# Substitutions in a minibinder against an intracellular sulfur oxidation protein

A lone tyrosine marked the binding site on this target, an intracellular sulfur oxidation protein. The site also took in a helix rich in aliphatic side chains and the protein's last strand. All structures and outcomes described here were predicted by computer, and none was measured.

Target sequence: MSTLLLITSAPTSIHAWHALGLAQALKSKNEDFRVFFYQDGVQVANDFQWVPDDQRNLTHEWQKLSIRLPVCVSAALARGITDAENASRHQLSHHNLANNFELVGLGELADAVQSASRLLQF

Starting binder, 89 residues: SILYVMDNDAGRTGVFRMMRRIVANADSVEEAQELARVGLKMLAKMKKEAGGDLVEDIEEAQRVLEEAIASGDKQVIVDAFDEVVEILN

In silico complex, binder last:
């Protein structure tokens, strides 16, 4: 059984935090799962996001899981999130993709949906 | 807490209802077209596993998405996912 977690909610949404909670539980049980960050969910990959010291940082929590963290490249660029390669291609002055996140195309989402036995949207 | 729950074993229309929501929030017609192509791949997979009368319904759903992609209109693509749900229901 394989589970796809499709994360479309911004880090300010409780749904994004519930996605993290489920990913942590699935990993702790050594279950087969994948994540994909799309639409407003890509905002988790913004390395410039500031969080008060007394609050948890969702970006850092995802980084701790040591799993692939694919992010839709077009959704990220549309929301001001880019890596160095895409910043150069689009003549952007800076890049801000957080470590361990990877910009990928929707082809990867298509493959993930086809291979998963369960899909959960957050 | 979960916005939408989908199980590939649960039913053939649920994933298309989810995709309608995602397509409605697409940032461009090009993105909506790419999402509709994801829908076409899903239908192709269903077709390989389908028998009898369902094959004709799947082929009709494919035509609906293909026509919507060709229209170049995001709202037409969103509406096409509603039609796919109706066809496969």
């Amino acid at each position: 059984m394989s589970t796809l977690l499709l994360i479309t909610s911004a880090p300010t949404s409780i749904h994004a935090w519930h996605a993290l909670g489920l990913a942590q539980a699935l990993k702790s049980k050594n279950e087969d799962f994948r994540v994909f960050f799309y639409q407003d969910g890509v905002q988790v990959a913004n390395d410039f996001q500031w969080v008060p010291d007394d609050q948890r940082n969702l970006t850092h929590e995802w980084q701790k899981l040591s799993i692939r963290l694919p992010v839709c490249v077009s959704a990220a660029l549309a929301r001001g999130i880019t890596d160095a390669e895409n910043a150069s291609r689009h003549q952007l002055s800076h890049h801000n993709l957080a470590n361990n996140f990877e910009l990928v195309g929707l082809g990867e989402l298509a493959d993930a949906v086809q291979s998963a036995s369960r899909l959960l949207q957050f | 807490s979960i916005l939408y729950v989908m199980d590939n074993d649960a039913g053939r229309t649920g994933v298309f209802r989810m995709m309608r929501r995602i397509v409605a929030n697409a940032d461009s017609v090009e993105e909506a077209q790419e999402l509709a192509r994801v829908g076409l791949k899903m239908l192709a997979k269903m077709k390989k596993e389908a028998g009898g009368d369902l094959v004709e319904d799947i082929e009709e759903a494919q035509r609906v998405l293909e026509e919507a992609i060709a229209s170049g209109d995001k709202q037409v693509i969103v509406d096409a996912f509603d039609e796919v749900v109706e066809i496969l229901n």

In the starting model, the binder's first strand paired with target Leu119 and Gln121, while two binder helices covered the target's Tyr38 and its helix from Leu106 to Gln114. Each variant below altered the binder and was compared with the running best, initially this starting design.

## Leucine 3 to lysine, leucine 35 to glutamine

Binder Leu3 lay against target His15 and Phe122 and paired with the Gln121 backbone, while binder Leu35 touched target Tyr38 and Leu106. With lysine and glutamine in their places, the variant ranked worse and was dropped. No reliable pose emerged, though either polar side chain may have spoiled hydrophobic packing.

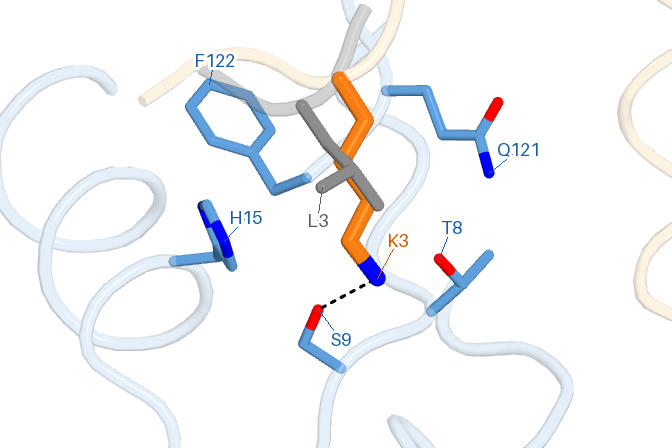
Leucine 3 to lysine near target His15, Gln121 and Phe122, with the old side chain gray, the new one orange and target residues blue. Only one of the repeated predictions is pictured each time, with dashes for its possible hydrogen bonds; a bond that most other predictions lack is treated as absent in the text.

## Aspartate 9 to leucine

Binder Asp9, in a loop, had no consistent target contact. Leucine was predicted to be neutral and was not kept. It reached target Ala116, Arg118 and Leu119, but this extra packing apparently added little.

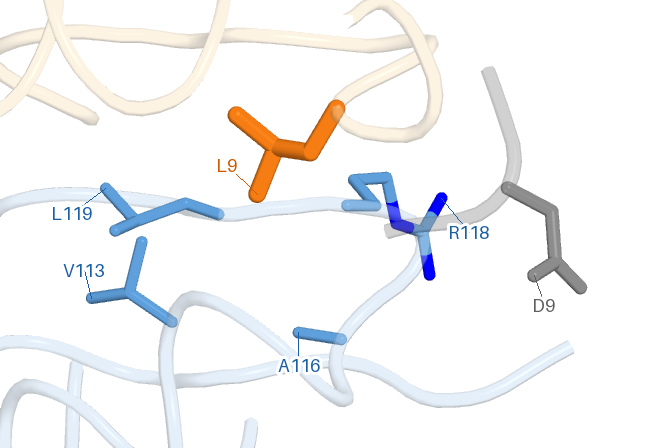
Aspartate 9 to leucine beside target Ala116, Arg118 and Leu119.

## Tyrosine 4 to glutamine, glutamate 34 to histidine

The binder's strand residue Tyr4 shared a backbone hydrogen bond with target Gln121, and its helical Glu34 grazed target Leu106. The calculation disfavored the double substitution, which was set aside. Gln4 kept the backbone bond and His34 rested on Leu106, so these contacts offered no clear explanation.

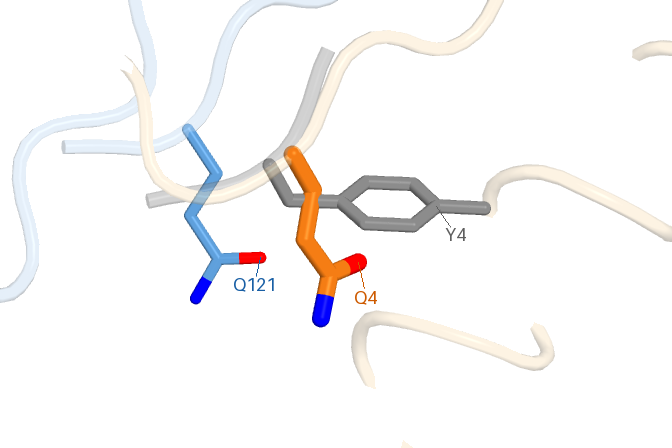
Tyrosine 4 to glutamine beside target Gln121.

## Leucine 35 to valine

Leu35, in the binder's second helix, contacted target Tyr38 and Leu106. Shortened to valine, it gave a variant that ranked far better and became the running best.

Val35 sat against target Leu106 and Ala110. Contacts shifted elsewhere too: binder Leu3 gained packing with target Gln121, and binder Asp27 lost its salt bridge to target Arg79. The smaller side chain probably let the whole binder settle differently.

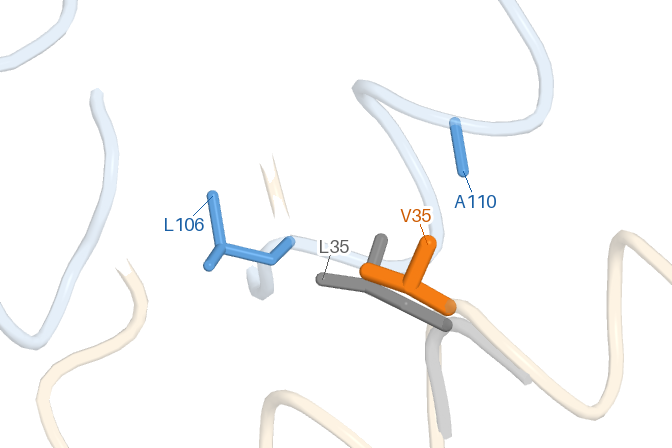
Leucine 35 to valine beside target Leu106 and Ala110.

## Leucine 3 to tyrosine

Binder Leu3 now touched target His15, Gln121 and Phe122. The predicted effect of tyrosine was negative, so leucine stayed. Tyr3 only skimmed the target strand and lost the backbone bond to Gln121, suggesting that the ring fitted this space poorly.

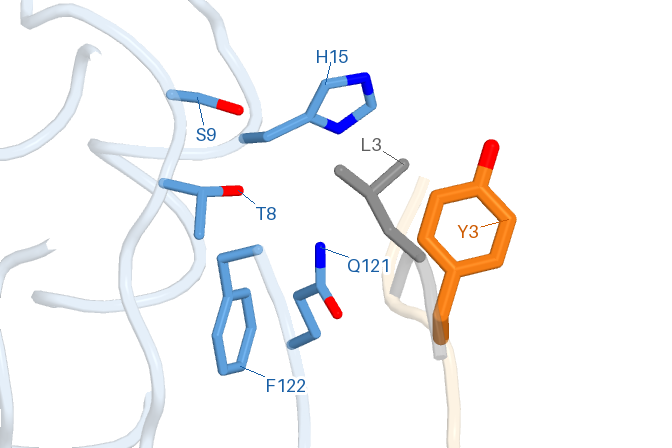
Leucine 3 to tyrosine near target His15, Gln121 and Phe122.

## Isoleucine 22 to tryptophan, alanine 26 to asparagine

Ile22, in the binder's first helix, rested on target Leu106 and Leu109, and Ala26, in the following loop, brushed target Tyr38 and Leu106. This pair of substitutions was predicted to be strongly deleterious and was discarded. Trp22 reached target Leu6, Tyr38, Gln39 and Leu109, while Asn26 found no lasting partner. The bulky indole may have displaced the binder, though its effect was not isolated here.

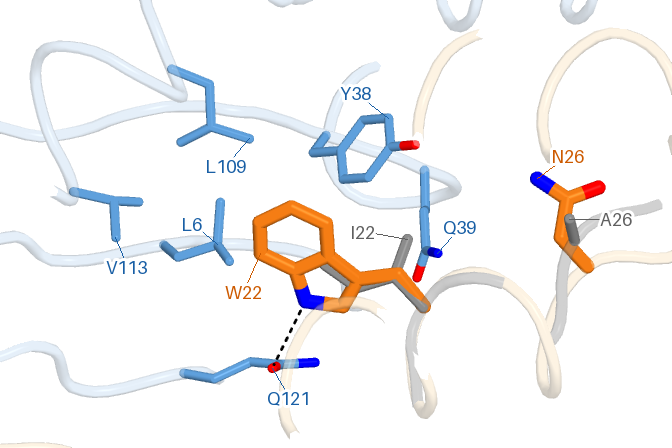
Isoleucine 22 to tryptophan and alanine 26 to asparagine, with target Leu6, Tyr38, Gln39 and Leu109.

## Leucine 3 to proline, glutamate 34 to arginine

Binder Leu3 paired with target Gln121, and binder Glu34 hydrogen-bonded to the backbone of target Leu106 and Gly107. The proline and arginine variant ranked far worse and went no further. Its pose was uncertain, but either change could have hurt: proline lacks the amide hydrogen used in strand pairing, and arginine cannot replace glutamate as a hydrogen bond acceptor.

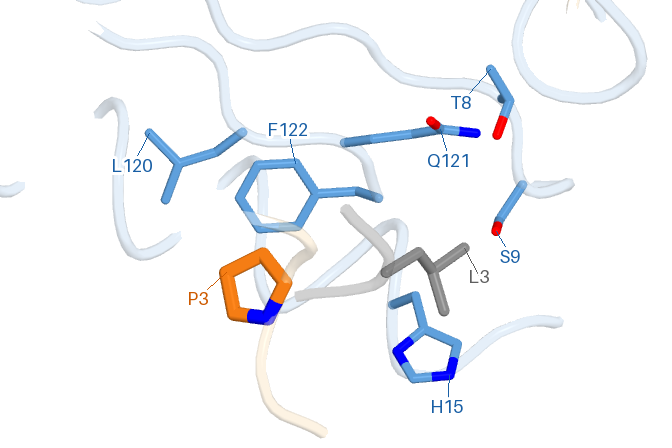
Leucine 3 to proline near target His15, Gln121 and Phe122.

## Asparagine 8 to aspartate, glutamate 31 to lysine

The binder's loop residue Asn8 bonded to the backbone of target Val113, Ala116 and Ser117. Its helical Glu31 bonded to target Ser74 and touched Leu106. Replacing both was heavily disfavored, leaving the running best unchanged. No dependable pose was found; losing asparagine's side-chain donor or reversing the charge at 31 could have been responsible.

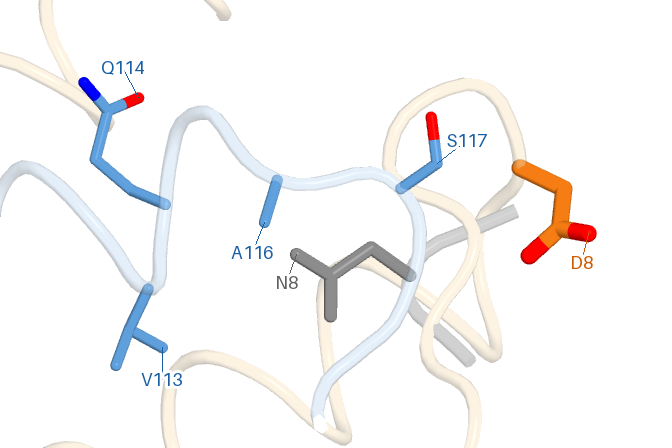
Asparagine 8 to aspartate near target Val113, Ala116 and Ser117.

## Glutamate 31 to tyrosine

Here binder Glu31, the partner of target Ser74 and Leu106, was changed alone. Tyrosine was predicted to be severely damaging and was rejected. The binder could not be placed with confidence, but the position may suit a carboxylate better than a large ring.

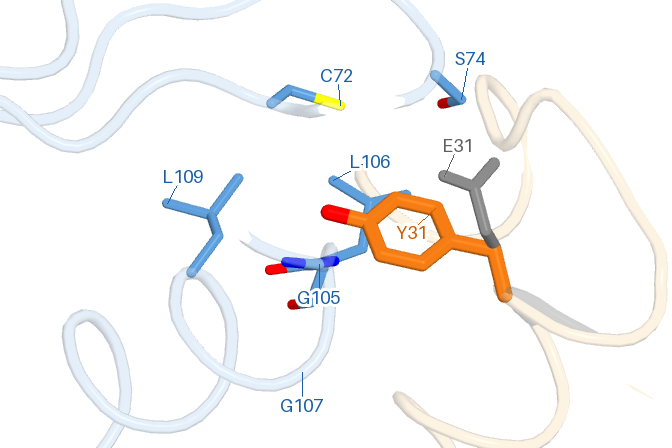
Glutamate 31 to tyrosine near target Cys72, Ser74 and Leu106.

## Asparagine 25 to glycine, aspartate 27 to glutamate

Asn25, ending the binder's first helix, scarcely met target Tyr38 and Gln39, while the binder's loop residue Asp27 bonded to target Ser74. The calculation favored glycine and glutamate together, and this variant took over as the running best.

The Gly25 backbone hydrogen-bonded to Tyr38, and Glu27 lay along target Ser74 and Ala78, forming a salt bridge with Arg79. A closer backbone approach, the longer acid's reach or both may have helped.

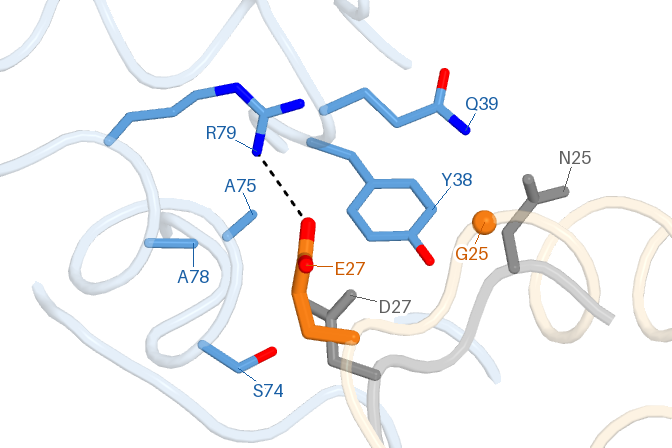
Asparagine 25 to glycine and aspartate 27 to glutamate, with target Tyr38, Gln39, Ser74, Ala78 and Arg79.

## Glycine 25 to alanine, methionine 42 to arginine

Binder Gly25 offered target Tyr38 only its backbone, and Met42, in the binder's second helix, leaned on target Gln114. Alanine and arginine were jointly predicted to be beneficial, and both were carried forward.

Ala25 kept the backbone bond and added packing against target Tyr38 and Gln39, while Arg42 bonded to the Gln114 backbone. Alanine also suits a helix better than glycine does, but the gain could have come from either substitution.

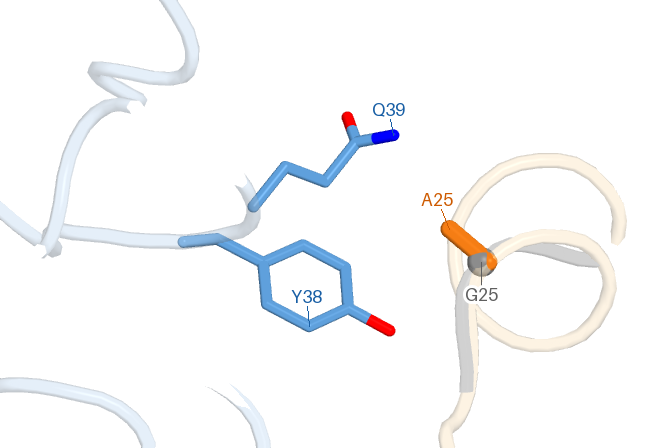
Glycine 25 to alanine beside target Tyr38 and Gln39.

## Isoleucine 2 to alanine, aspartate 7 to histidine

At opposite ends of the binder's strand, Ile2 covered target Leu120 and Phe122, and Asp7 lightly touched target Ser117 and Arg118. The predicted effect of changing both was strongly negative, and neither substitution was retained. His7 met Arg118, but Ala2 merely grazed target Gln121. Lost hydrophobic cover was a plausible cause.

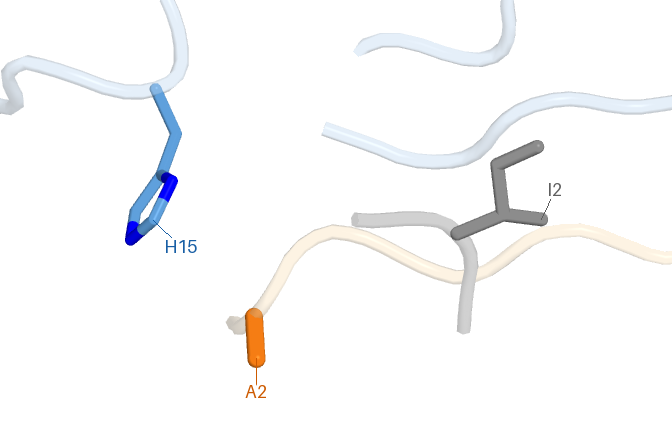
Isoleucine 2 to alanine, shown with target His15.

## Tyrosine 4 to threonine, valine 15 to serine

Binder Tyr4 paired with and lay against target Gln121, and Val15, in the binder's first helix, touched target Gln114. With threonine and serine, the variant ranked far worse and was dropped. Both contacts survived, and Thr4 even added a hydrogen bond to Gln121. However, binder Met6 lost its packing with target Val113 and Leu119, so the cost may have been indirect.

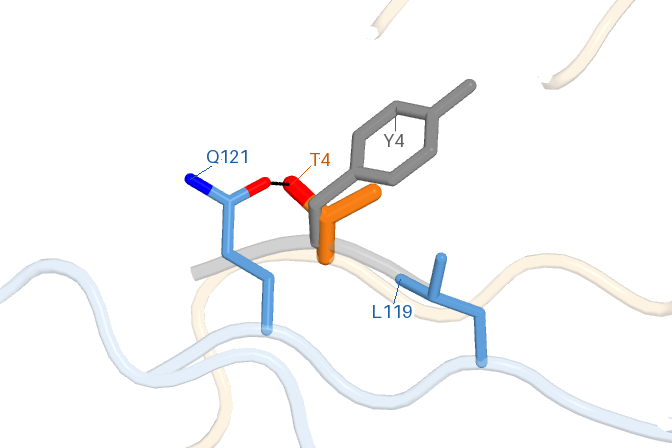
Tyrosine 4 to threonine beside target Leu119 and Gln121.

## Serine 1 to phenylalanine, valine 35 to leucine

The binder's terminal Ser1 hydrogen-bonded to target His15 and His18, and its Val35 sat on target Leu106 and Ala110. Introducing phenylalanine while restoring leucine was predicted to be highly deleterious, so the running best stood. Phe1 kept the backbone bonds and rested on His15, but Leu35 made only glancing contact with Ala110. That fitted the earlier preference for valine, although Phe1 may have contributed.

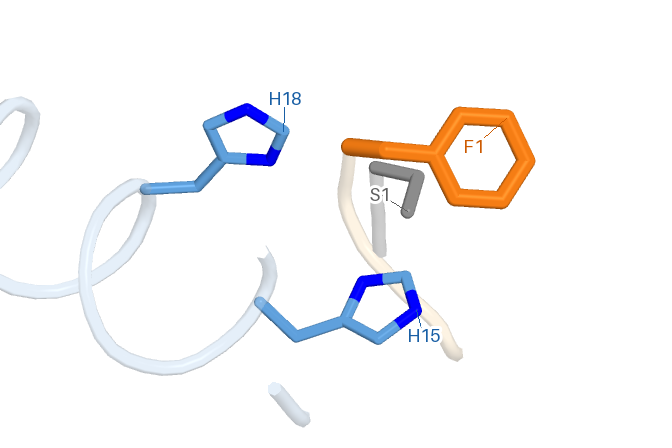
Serine 1 to phenylalanine beside target His15 and His18.

## Isoleucine 22 to tryptophan

Binder Ile22 now nestled among target Tyr38, Leu106 and Leu109, its backbone bonded to Tyr38. Tryptophan alone was strongly disfavored and was not adopted. It gained contacts with target Leu6 and Gln121 but gave up Leu106 and the bond to Tyr38, probably because it was too large to sit as isoleucine did.

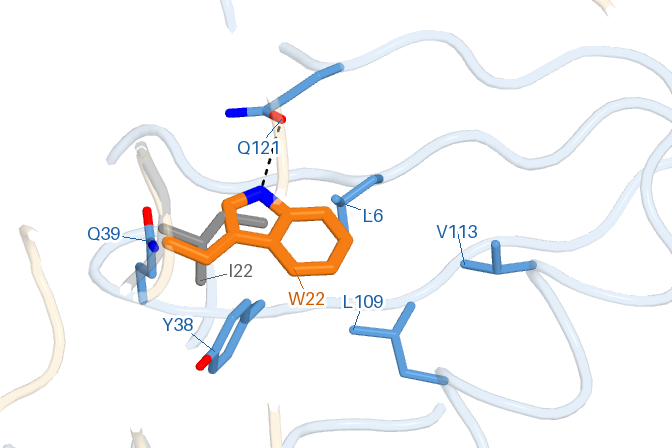
Isoleucine 22 to tryptophan among target Leu6, Tyr38, Leu109 and Gln121.

## Valine 15 to alanine, isoleucine 22 to leucine

These substitutions trimmed binder Val15, next to target Gln114, and reshaped binder Ile22, among target Tyr38, Leu106 and Leu109. The variant ranked far worse and was discarded. Ala15 still touched Gln114, whereas Leu22 left Tyr38 and Leu106 to lie on target Leu109, Ala110 and Val113. Branching at 22 may therefore matter as well as size, though alanine's share was unknown.

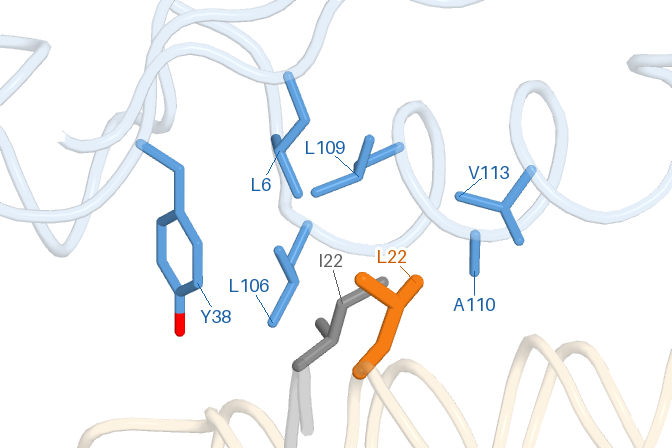
Isoleucine 22 to leucine among target Tyr38, Leu106, Leu109, Ala110 and Val113.

## Valine 15 to histidine

Binder Val15 had target Gln114 as its only partner. Histidine was predicted to be damaging, and valine remained. His15 added packing with target Val113 and a bond to the Ala116 backbone, so the contacts did not account for the decline.

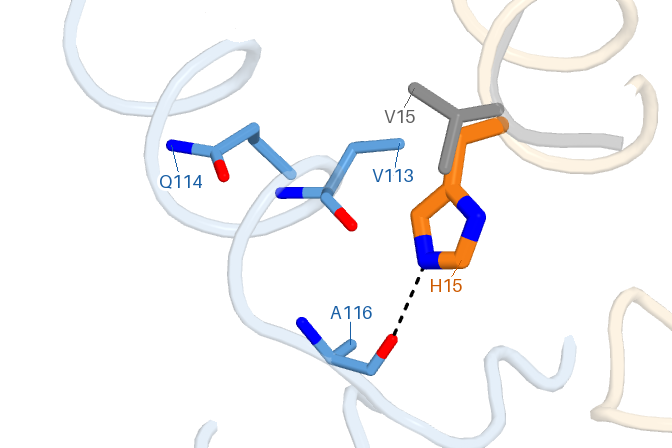
Valine 15 to histidine near target Val113, Gln114 and Ala116.

## The overall best design

The best design combined leucine 35 to valine, aspartate 27 to glutamate, asparagine 25 to alanine (by way of glycine) and methionine 42 to arginine. It ranked far better than the start, and its interface was predicted with confidence.

Final sequence: SILYVMDNDAGRTGVFRMMRRIVAAAESVEEAQEVARVGLKRLAKMKKEAGGDLVEDIEEAQRVLEEAIASGDKQVIVDAFDEVVEILN

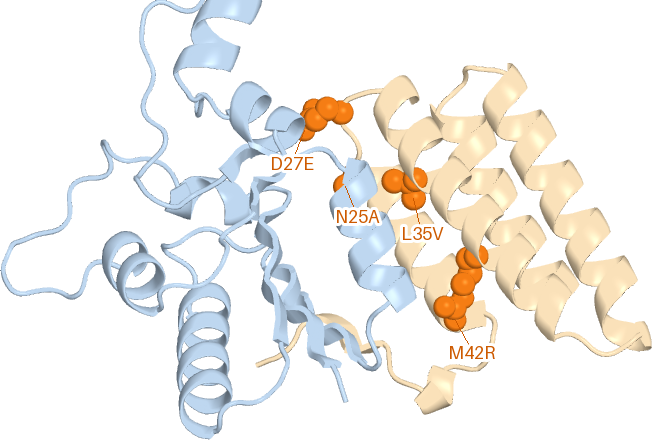
The final complex, with the target pale blue, the binder pale orange and side chains that differ from the start as orange spheres.

## What this target wants from a binder

The predictions favored a binder strand paired with the target from Ser117 to Gln121, with leucine at binder position 3 and hydrophobic support from Ile2 and Met6. Against the target's Leu106 helix, they favored compact, beta-branched side chains: isoleucine at binder position 22 and, most clearly, valine at 35.

Around that core, the preferred binder had a small residue at 25 beside target Tyr38, glutamate at 27 reaching target Arg79 and arginine at 42 meeting target Gln114, although each arrived as part of a pair. It also retained glutamate at 31, facing target Ser74, and valine at 15.

The clearest things to avoid were rings at binder positions 3, 15, 22 and 31, each disfavored on its own. Lysine or proline at 3 was also suspect. Extra contacts alone did not ensure stronger predicted binding, and side chains that fitted without disturbing their neighbors appeared to matter more.